Side-chain replacements in a nanobody against Nocardia polyketide cyclase/dehydrase

Target, the Nocardia polyketide cyclase/dehydrase: MPNNLEASIDIAAAPEKVWSIVSDLSRVSELSPTTLKMIALGGVRDGAFTVNVNKVGWKIYPTTSRIVSFEPNKSFAFRMNENRTVWRYDLQPTATGTRVVETRTVDAKGLPGWLRGTIKVAMGGEQKFEADLVAGMRETLSKVKAAAER

Starting nanobody, numbered sequentially along the chain: QVQLVESGGGLVQTGDSLRLSCAASGRTDNLFFMGWFRQAPGKERELVAAINWFRERTYYADFAKGRFTISRDNAKNMLYLRMSSLKPEDTAVYYCAAVELYLDSKKVYLKEYWGQGTQVTVSS

Computed backbone of the complex, before any changes:
């Protein structure tokens, strides 16, 4: 299994303000290093299907996801259908604002054991790739902080 | 700018097969995603199957795998869903959906379109 990745940041803004930024899919290109656009078909809600367009270098490619958690002011998570990664934002009230924890996990639930091993070999053996992902997660959190504290 | 019209729904019995059709008209050249969704009474609308013509990749919900087949006829601007081994729990309104992709300078725009739905009822 690939490593679970985590980044966090403390933001001097109420959870409601931070939520309005992280849950607003129209802002995803501002926050994400790779996603140009993301829409939830039929509206943003728990269980919604999303269609995404990404850019890495010169390549533009689509992905899809399912929103697997949508708890206002508390959590927002989606599972990418193409690689089964789960991206999650958890908002924790603090004395001075909000702590945001961003995680990436791999949802191998329901996969046969041999396929789970194949995913682990394909994804989890590249320390540099995961370090780059964590750096991107920190960049996203810094942008959320900047937007929320304006 | 894009219209989607579903057809082929109806009342069938458990175990029957049914083919749903979705006719797309209007500005269809930039549709990069089309799919079938369903909504049973009291439930949220959920994905059944989708096709991404950009890469011609298909996606199926777990309940649909092995029983349903999505296909597209680009010459006729038609999307199909062949449903076999139907069960009472497949009873729902089935919707066709499409997503149009625009690239304008370096900006990406996505626009979703929905049909009005077609009722599928599967009796015991």
């Amino acid at each position: 299994m690939p490593n679970n990745l985590e980044a966090s940041i403390d933001i001097a803004a109420a959870p409601e303000k931070v939520w309005s930024i992280v849950s607003d899919l129209s802002r995803v290109s501002e926050l994400s290093p790779t996603t140009l656009k993301m829409i939830a078909l039929g509206g943003v809600r728990d269980g919604a299907f999303t269609v995404n367009v990404n850019k890495v270098g010169w390549k533009i490619y689509p992905t899809t996801s399912r929103i697997v958690s949508f708890e206002p002011n508390k959590s927002f998570a989606f599972r990418m259908n193409e690689n089964r990664t789960v991206w999650r934002y958890d908002l924790q009230p603090t004395a001075t604002g909000t702590r945001v924890v961003e995680t990436r996990t791999v949802d191998a639930k329901g996969l046969p054991g041999w396929l789970r091993g194949t995913i682990k070999v394909a994804m989890g053996g590249e320390q540099k790739f995961e370090a780059d992902l964590v750096a991107g997660m920190r960049e996203t959190l810094s942008k959320v902080k900047a937007a929320a504290e304006r | 700018q894009v219209q989607l019209v579903e057809s082929g729904g109806g009342l069938v019995q458990t175990g029957d097969s049914l083919r749903l059709s979705c006719a797309a008209s209007g500005r269809t050249d930039n549709l990069f995603f089309m799919g079938w969704f369903r909504q049973a009474p009291g439930k949220e609308r959920e994905l059944v199957a989708a096709i991404n013509w950009f890469r011609e990749r298909t996606y199926y919900a777990d309940f649909a795998k092995g029983r349903f087949t999505i296909s597209r006829d680009n010459a006729k601007n038609m999307l199909y869903l062949r449903m076999s081994s139907l069960k009472p729990e497949d009873t729902a309104v089935y919707y066709c959906a499409a997503v149009e992709l625009y690239l304008d300078s370096k900006k990406v725009y996505l626009k979703e379109y929905w049909g009005q739905g077609t009722q599928v009822t599967v009796s015991s």

All structures and effects below were predicted computationally and assessed at the interface, and none was measured.

1. Replacing valine 108 with isoleucine in CDR3 gave an equally effective predicted binder. Val108 had rested on target Leu36, Lys37 and Val53, and the longer isoleucine reached only Leu36 and Lys37. The starting design remained the parent sequence, meaning the best so far.

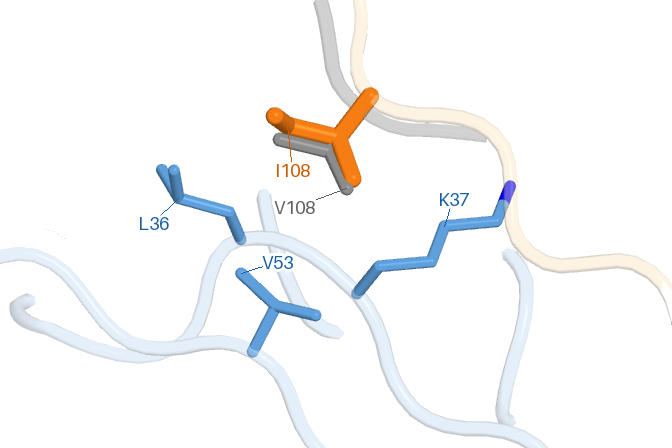
Valine 108 to isoleucine beside target Leu36, Lys37 and Val53, with the old side chain gray, the new one orange and target residues blue. The close-ups each come from a single predicted structure, whose polar contacts are dashed; the description keeps to bonds found in a majority of the models.

2. The CDR1 mutant phenylalanine 32 to threonine was predicted to perform on par with the parent. The ring had covered target Val51 and Pro62, whereas threonine only grazed Pro62. Binder Phe33 also lost target Leu41, and binder Phe54 lost Pro62. The replacement was not kept.

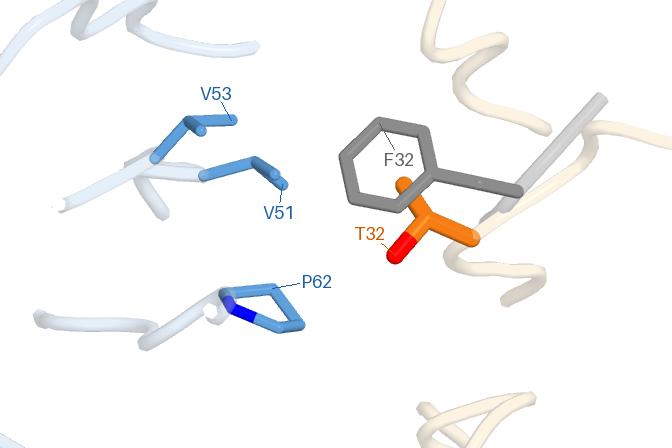
Phenylalanine 32 to threonine, with target Val51, Val53 and Pro62.

3. With glutamate 112 changed to phenylalanine in CDR3, predicted binding fell sharply, and no reliable complex was obtained. Glu112 had lain against target Leu41 and hydrogen-bonded to the backbone of target Gly42. A phenyl ring cannot make that bond, which may explain the loss.

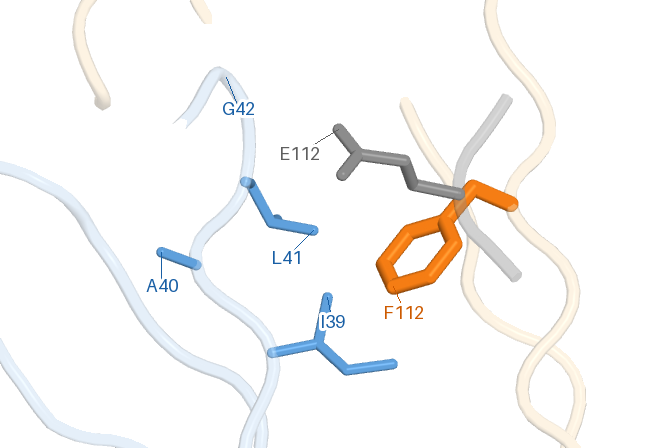
Glutamate 112 to phenylalanine, with target Ile39, Ala40, Leu41 and Gly42.

4. When phenylalanine 32 was changed to alanine, predicted binding stayed about level. Alanine made no lasting target contact, and binder Phe33 again lost target Leu41. The ring at position 32 thus appeared dispensable, but the parent was retained.

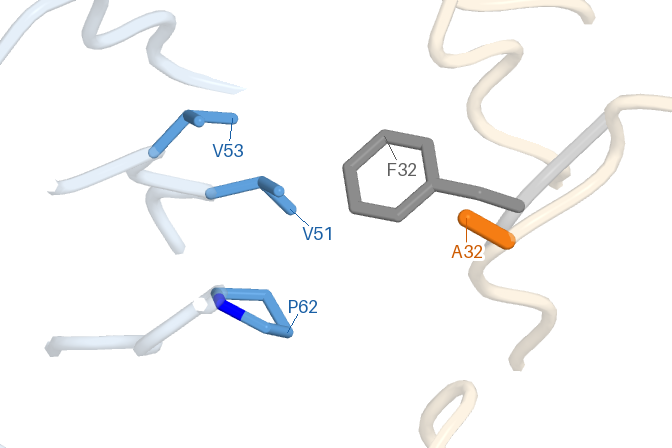
Phenylalanine 32 to alanine, with target Val51, Val53 and Pro62.

5. For phenylalanine 32 to aspartate, phenylalanine 33 to tyrosine, valine 99 to isoleucine and glutamate 112 to leucine together, the model estimated greatly diminished binding and gave no dependable pose. Phe33 had contacted target Leu41, Phe49 and Val51, and CDR3 Val99 had met target Ile39, Leu41 and Val51. The mutant added polarity and bulk at this hydrophobic patch and removed the side chain that bonded to target Gly42, so several causes were possible.

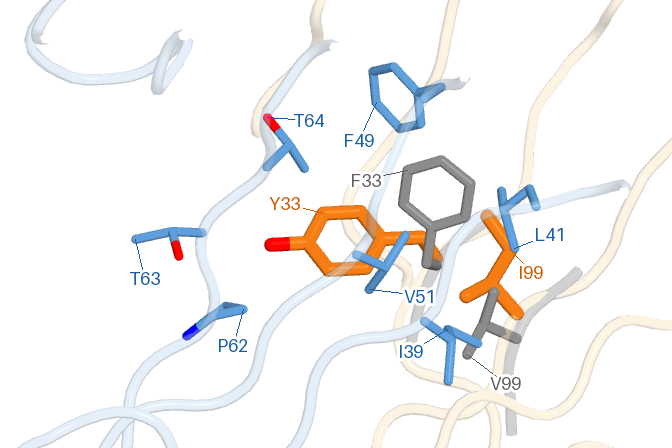
Phenylalanine 33 to tyrosine and valine 99 to isoleucine, overlaid on the parent's pose near target Ile39, Leu41, Phe49 and Val51.

6. Relative to the parent, phenylalanine 33 to glycine, phenylalanine 54 to histidine, tyrosine 59 to asparagine and leucine 110 to phenylalanine greatly weakened the predicted association, leaving the pose uncertain. In CDR2, Phe54 had rested on target Pro62, and Tyr59 had hydrogen-bonded to target Glu82. CDR3 Leu110 had sat against target Lys37, Ile39 and Val53. Lost aromatic surface or crowding at position 110 could have been responsible.

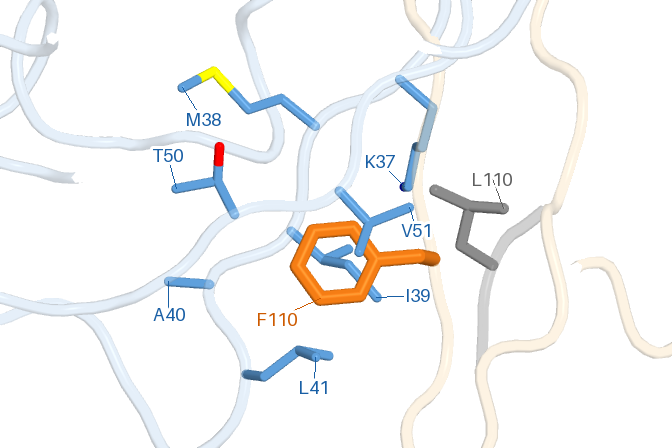
Leucine 110 to phenylalanine, overlaid on the parent's pose near target Lys37, Ile39 and Val51.

7. The mutant combining phenylalanine 32 to threonine, tryptophan 53 to phenylalanine, arginine 57 to leucine and tyrosine 59 to leucine was a stronger predicted binder and became the parent sequence. Leu59 gave up the tyrosine's bond to target Glu82 and settled against target Phe49, Thr64 and Asn81. Leu57 brushed Glu82, Thr32 lay on target Pro62, and position 53 still had no stable contact. The unchanged binder Asn52 gained hydrogen bonds to Glu82 and the Pro62 backbone. A reseating of CDR2 may have produced the gain, though no single replacement could be credited.

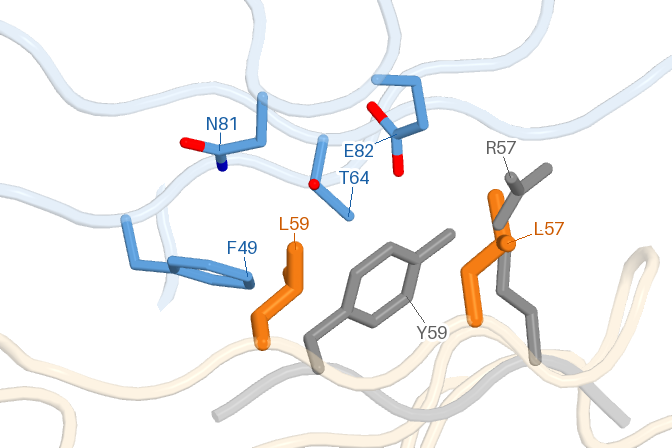
Tyrosine 59 to leucine and arginine 57 to leucine, with target Phe49, Thr64, Asn81 and Glu82.

8. With leucine 57 to asparagine, valine 99 to proline, leucine 101 to phenylalanine and lysine 111 to alanine, the mutant was predicted to perform far worse than the parent and could not be placed with confidence. Val99 had contacted target Leu41 and Val51, and Leu101 target Val53, while Leu57 and Lys111 were peripheral. Proline restricts the backbone and might have distorted CDR3, but it was not tested alone.

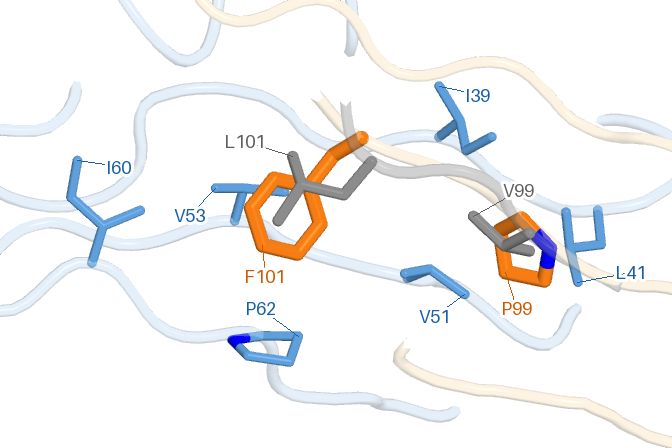
Valine 99 to proline and leucine 101 to phenylalanine, with target Leu41, Val51, Val53 and Ile60.

9. For valine 99 to isoleucine alone, predicted binding went down steeply. Isoleucine still touched target Leu41 and Val51, but binder Phe33 lost both, and binder Leu110 lost target Asn52. A new contact between binder Val108 and target Lys37 did not compensate. The added methylene probably displaced neighbors in a tightly filled space.

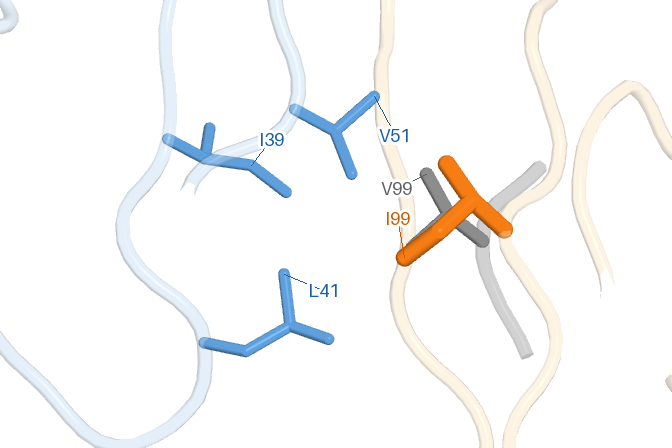
Valine 99 to isoleucine, with target Ile39, Leu41 and Val51.

10. When phenylalanine 33 was changed to valine, predicted binding strengthened, and this mutant became the parent sequence. Valine kept target Phe49 and Val51 while releasing Leu41 and Thr64, and binder Ala50 now reached Phe49. A compact hydrophobic side chain may have let the surfaces fit together more closely than the ring had allowed.

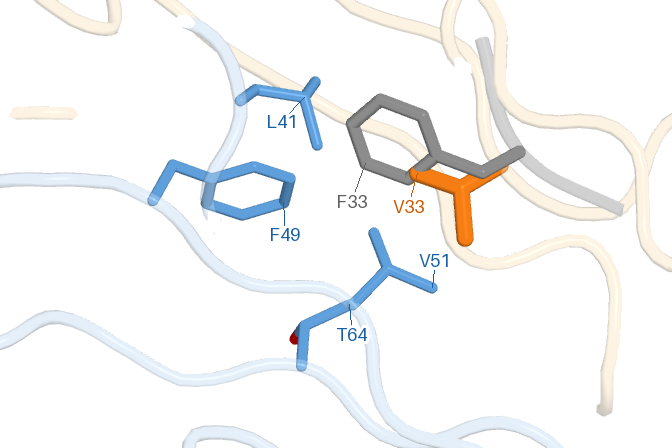
Phenylalanine 33 to valine, with target Leu41, Phe49, Val51 and Thr64.

11. For valine 33 to methionine, leucine 103 to phenylalanine, valine 108 to glutamate and leucine 110 to tyrosine, the model estimated much weaker binding, with no trustworthy pose. Leu103 had only skimmed target Ile60, but Leu110 had nestled among target Lys37, Ile39, Val51 and Val53. Added bulk at positions 33 and 110, or a charge facing target Leu36 and Val53 from position 108, may have disrupted the hydrophobic packing.

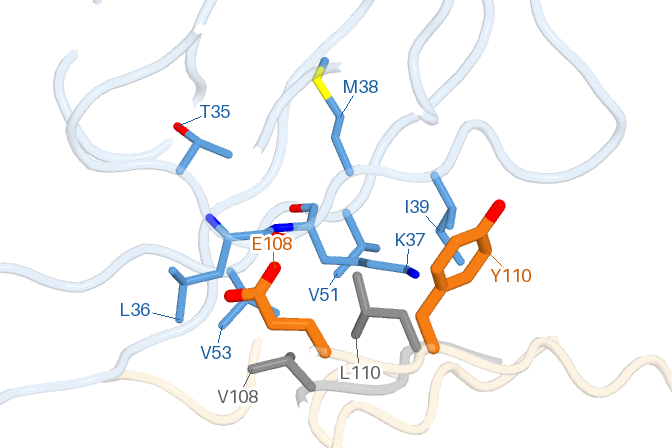
Leucine 110 to tyrosine and valine 108 to glutamate, overlaid on the parent's pose near target Leu36, Lys37, Ile39 and Val53.

12. Relative to the current parent, valine 108 to isoleucine did not appreciably alter the predicted association. Isoleucine kept target Leu36 and Val53 and added Lys37. As in mutant 1, either branched side chain seemed adequate, and valine was retained.

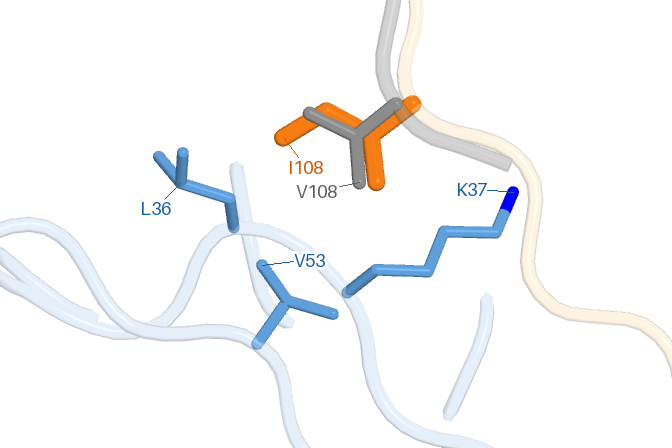
Valine 108 to isoleucine, with target Leu36, Lys37 and Val53.

13. The mutant with leucine 57 to phenylalanine, leucine 101 to phenylalanine, leucine 110 to threonine and lysine 111 to glutamate was predicted to bind about as well as the parent and was not adopted. Phe101 extended from target Val53 onto Ile60, Tyr61 and Pro62, and Phe57 reached target Asn81 as well as Glu82. Thr110 kept only target Lys37, and Glu111 made no steady contact. The gains by the rings may have offset the loss at position 110.

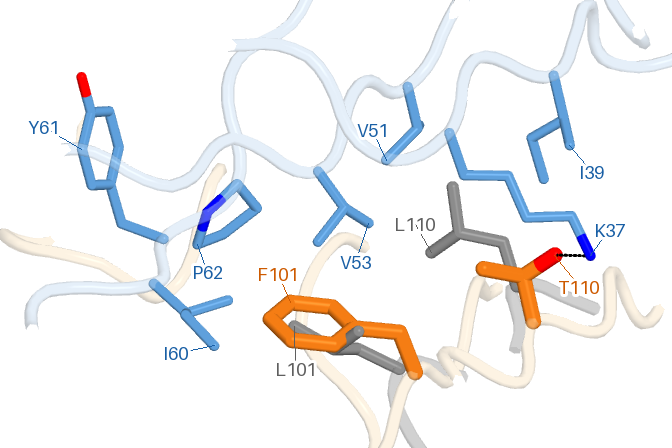
Leucine 110 to threonine and leucine 101 to phenylalanine, with target Lys37, Ile39, Val53, Ile60, Tyr61 and Pro62.

14. The CDR2 mutant arginine 55 to leucine was predicted to perform comparably to the parent, which was kept. Arginine had only glanced off target Trp114, and leucine lay against target Glu82 instead. The positive charge apparently contributed little.

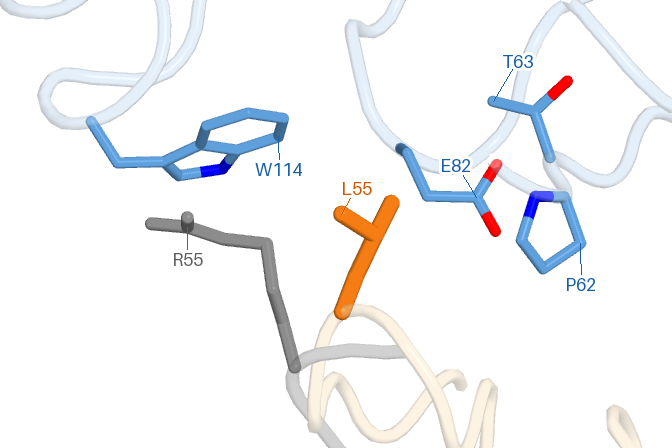
Arginine 55 to leucine, with target Pro62, Thr63, Glu82 and Trp114.

15. With alanine 50 to arginine, leucine 57 to valine, leucine 110 to phenylalanine and lysine 111 to arginine, predicted binding dropped markedly, and no credible complex emerged. Ala50 had sat against target Phe49, where a long charged side chain might not fit. An aromatic residue at position 110 again accompanied a large loss, although its effect was never isolated.

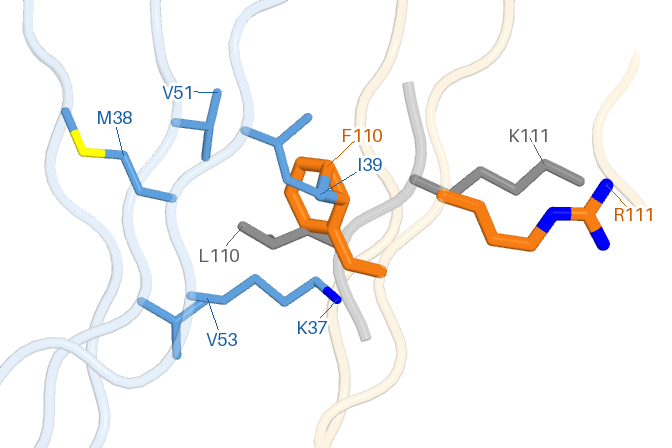
Leucine 110 to phenylalanine and lysine 111 to arginine, with target Lys37, Ile39, Val51 and Val53.

16. When phenylalanine 54 to glutamate, leucine 59 to glycine, valine 108 to alanine and leucine 110 to glycine were applied, predicted binding weakened. Glu54 formed a salt bridge with target Lys59 but lost target Tyr61, and Gly59 lost target Asn81. Ala108 and Gly110 made only faint contacts, and binder Glu112 no longer bonded to target Gly42. The new ion pair apparently did not repay these losses.

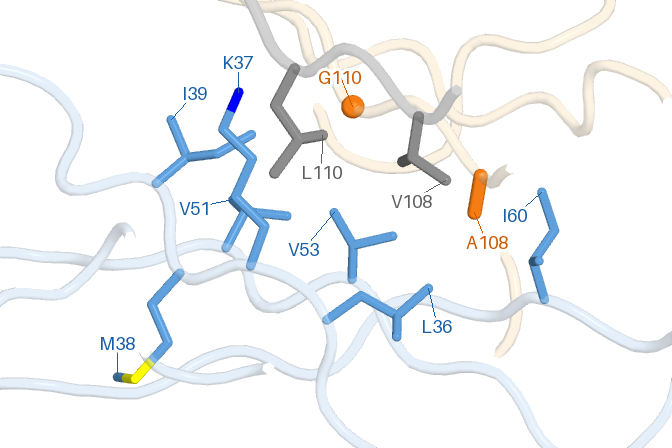
Leucine 110 to glycine and valine 108 to alanine, with target Leu36, Lys37, Ile39, Val51 and Val53.

17. For asparagine 52 to aspartate, phenylalanine 54 to leucine, valine 108 to alanine and leucine 110 to glutamate, the model estimated diminished binding. Asp52 lost the asparagine's hydrogen bonds and placed a negative charge near target Glu82, while Leu54 and Ala108 touched the target only lightly. Glu110 paired with target Lys37 but lost Val51. The salt bridge from binder Glu44 to target Arg45 and the bond from binder Glu112 to target Gly42 also disappeared. Charge repulsion and looser packing probably outweighed the new pairing.

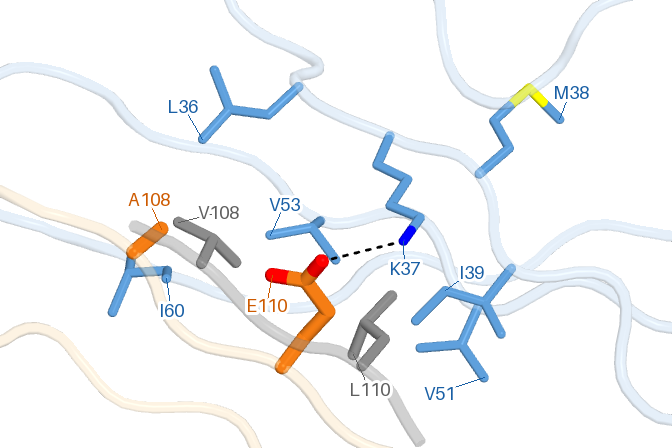
Leucine 110 to glutamate and valine 108 to alanine, with target Leu36, Lys37, Ile39, Val51 and Val53.

Mutant 10 was the best design overall. It carried Thr32, Val33, Phe53, Leu57 and Leu59, had a confidently modelled interface, and was predicted to bind far better than the starting nanobody.

Final sequence: QVQLVESGGGLVQTGDSLRLSCAASGRTDNLTVMGWFRQAPGKERELVAAINFFRELTLYADFAKGRFTISRDNAKNMLYLRMSSLKPEDTAVYYCAAVELYLDSKKVYLKEYWGQGTQVTVSS

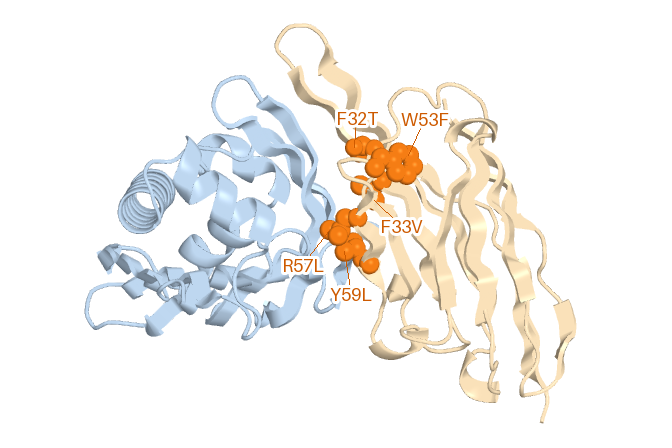
The final complex, with the target pale blue, the binder pale orange and the side chains that differ from the start as orange spheres.

Overall, the predictions favored closely fitted hydrophobic side chains over the target's strands. Binder Val33 and Val99 covered the patch formed by target Leu41, Phe49 and Val51, supported by Ala50 and framework Phe37, Leu47 and Trp114. Binder Val108 and Leu110 extended this cover across target Leu36, Lys37, Ile39 and Val53, and Phe54 lay on target Tyr61 and Pro62. Around these, the favored design kept polar links from binder Asn52 to target Pro62 and Glu82, from binder Glu112 to target Gly42, and from binder Glu44 to target Arg45. Its leucines at 57 and 59 met target Glu82 and Asn81. Binder positions 32 and 55 tolerated change, and 108 accepted isoleucine.

The predictions most clearly disfavored enlarging binder Val99 to isoleucine and replacing Glu112 with phenylalanine, and they preferred valine to phenylalanine at 33. Less certainly, because these came only in combinations, they argued against aromatic residues at 110, arginine at 50, an acid at 52, and trading hydrophobic packing for new salt bridges.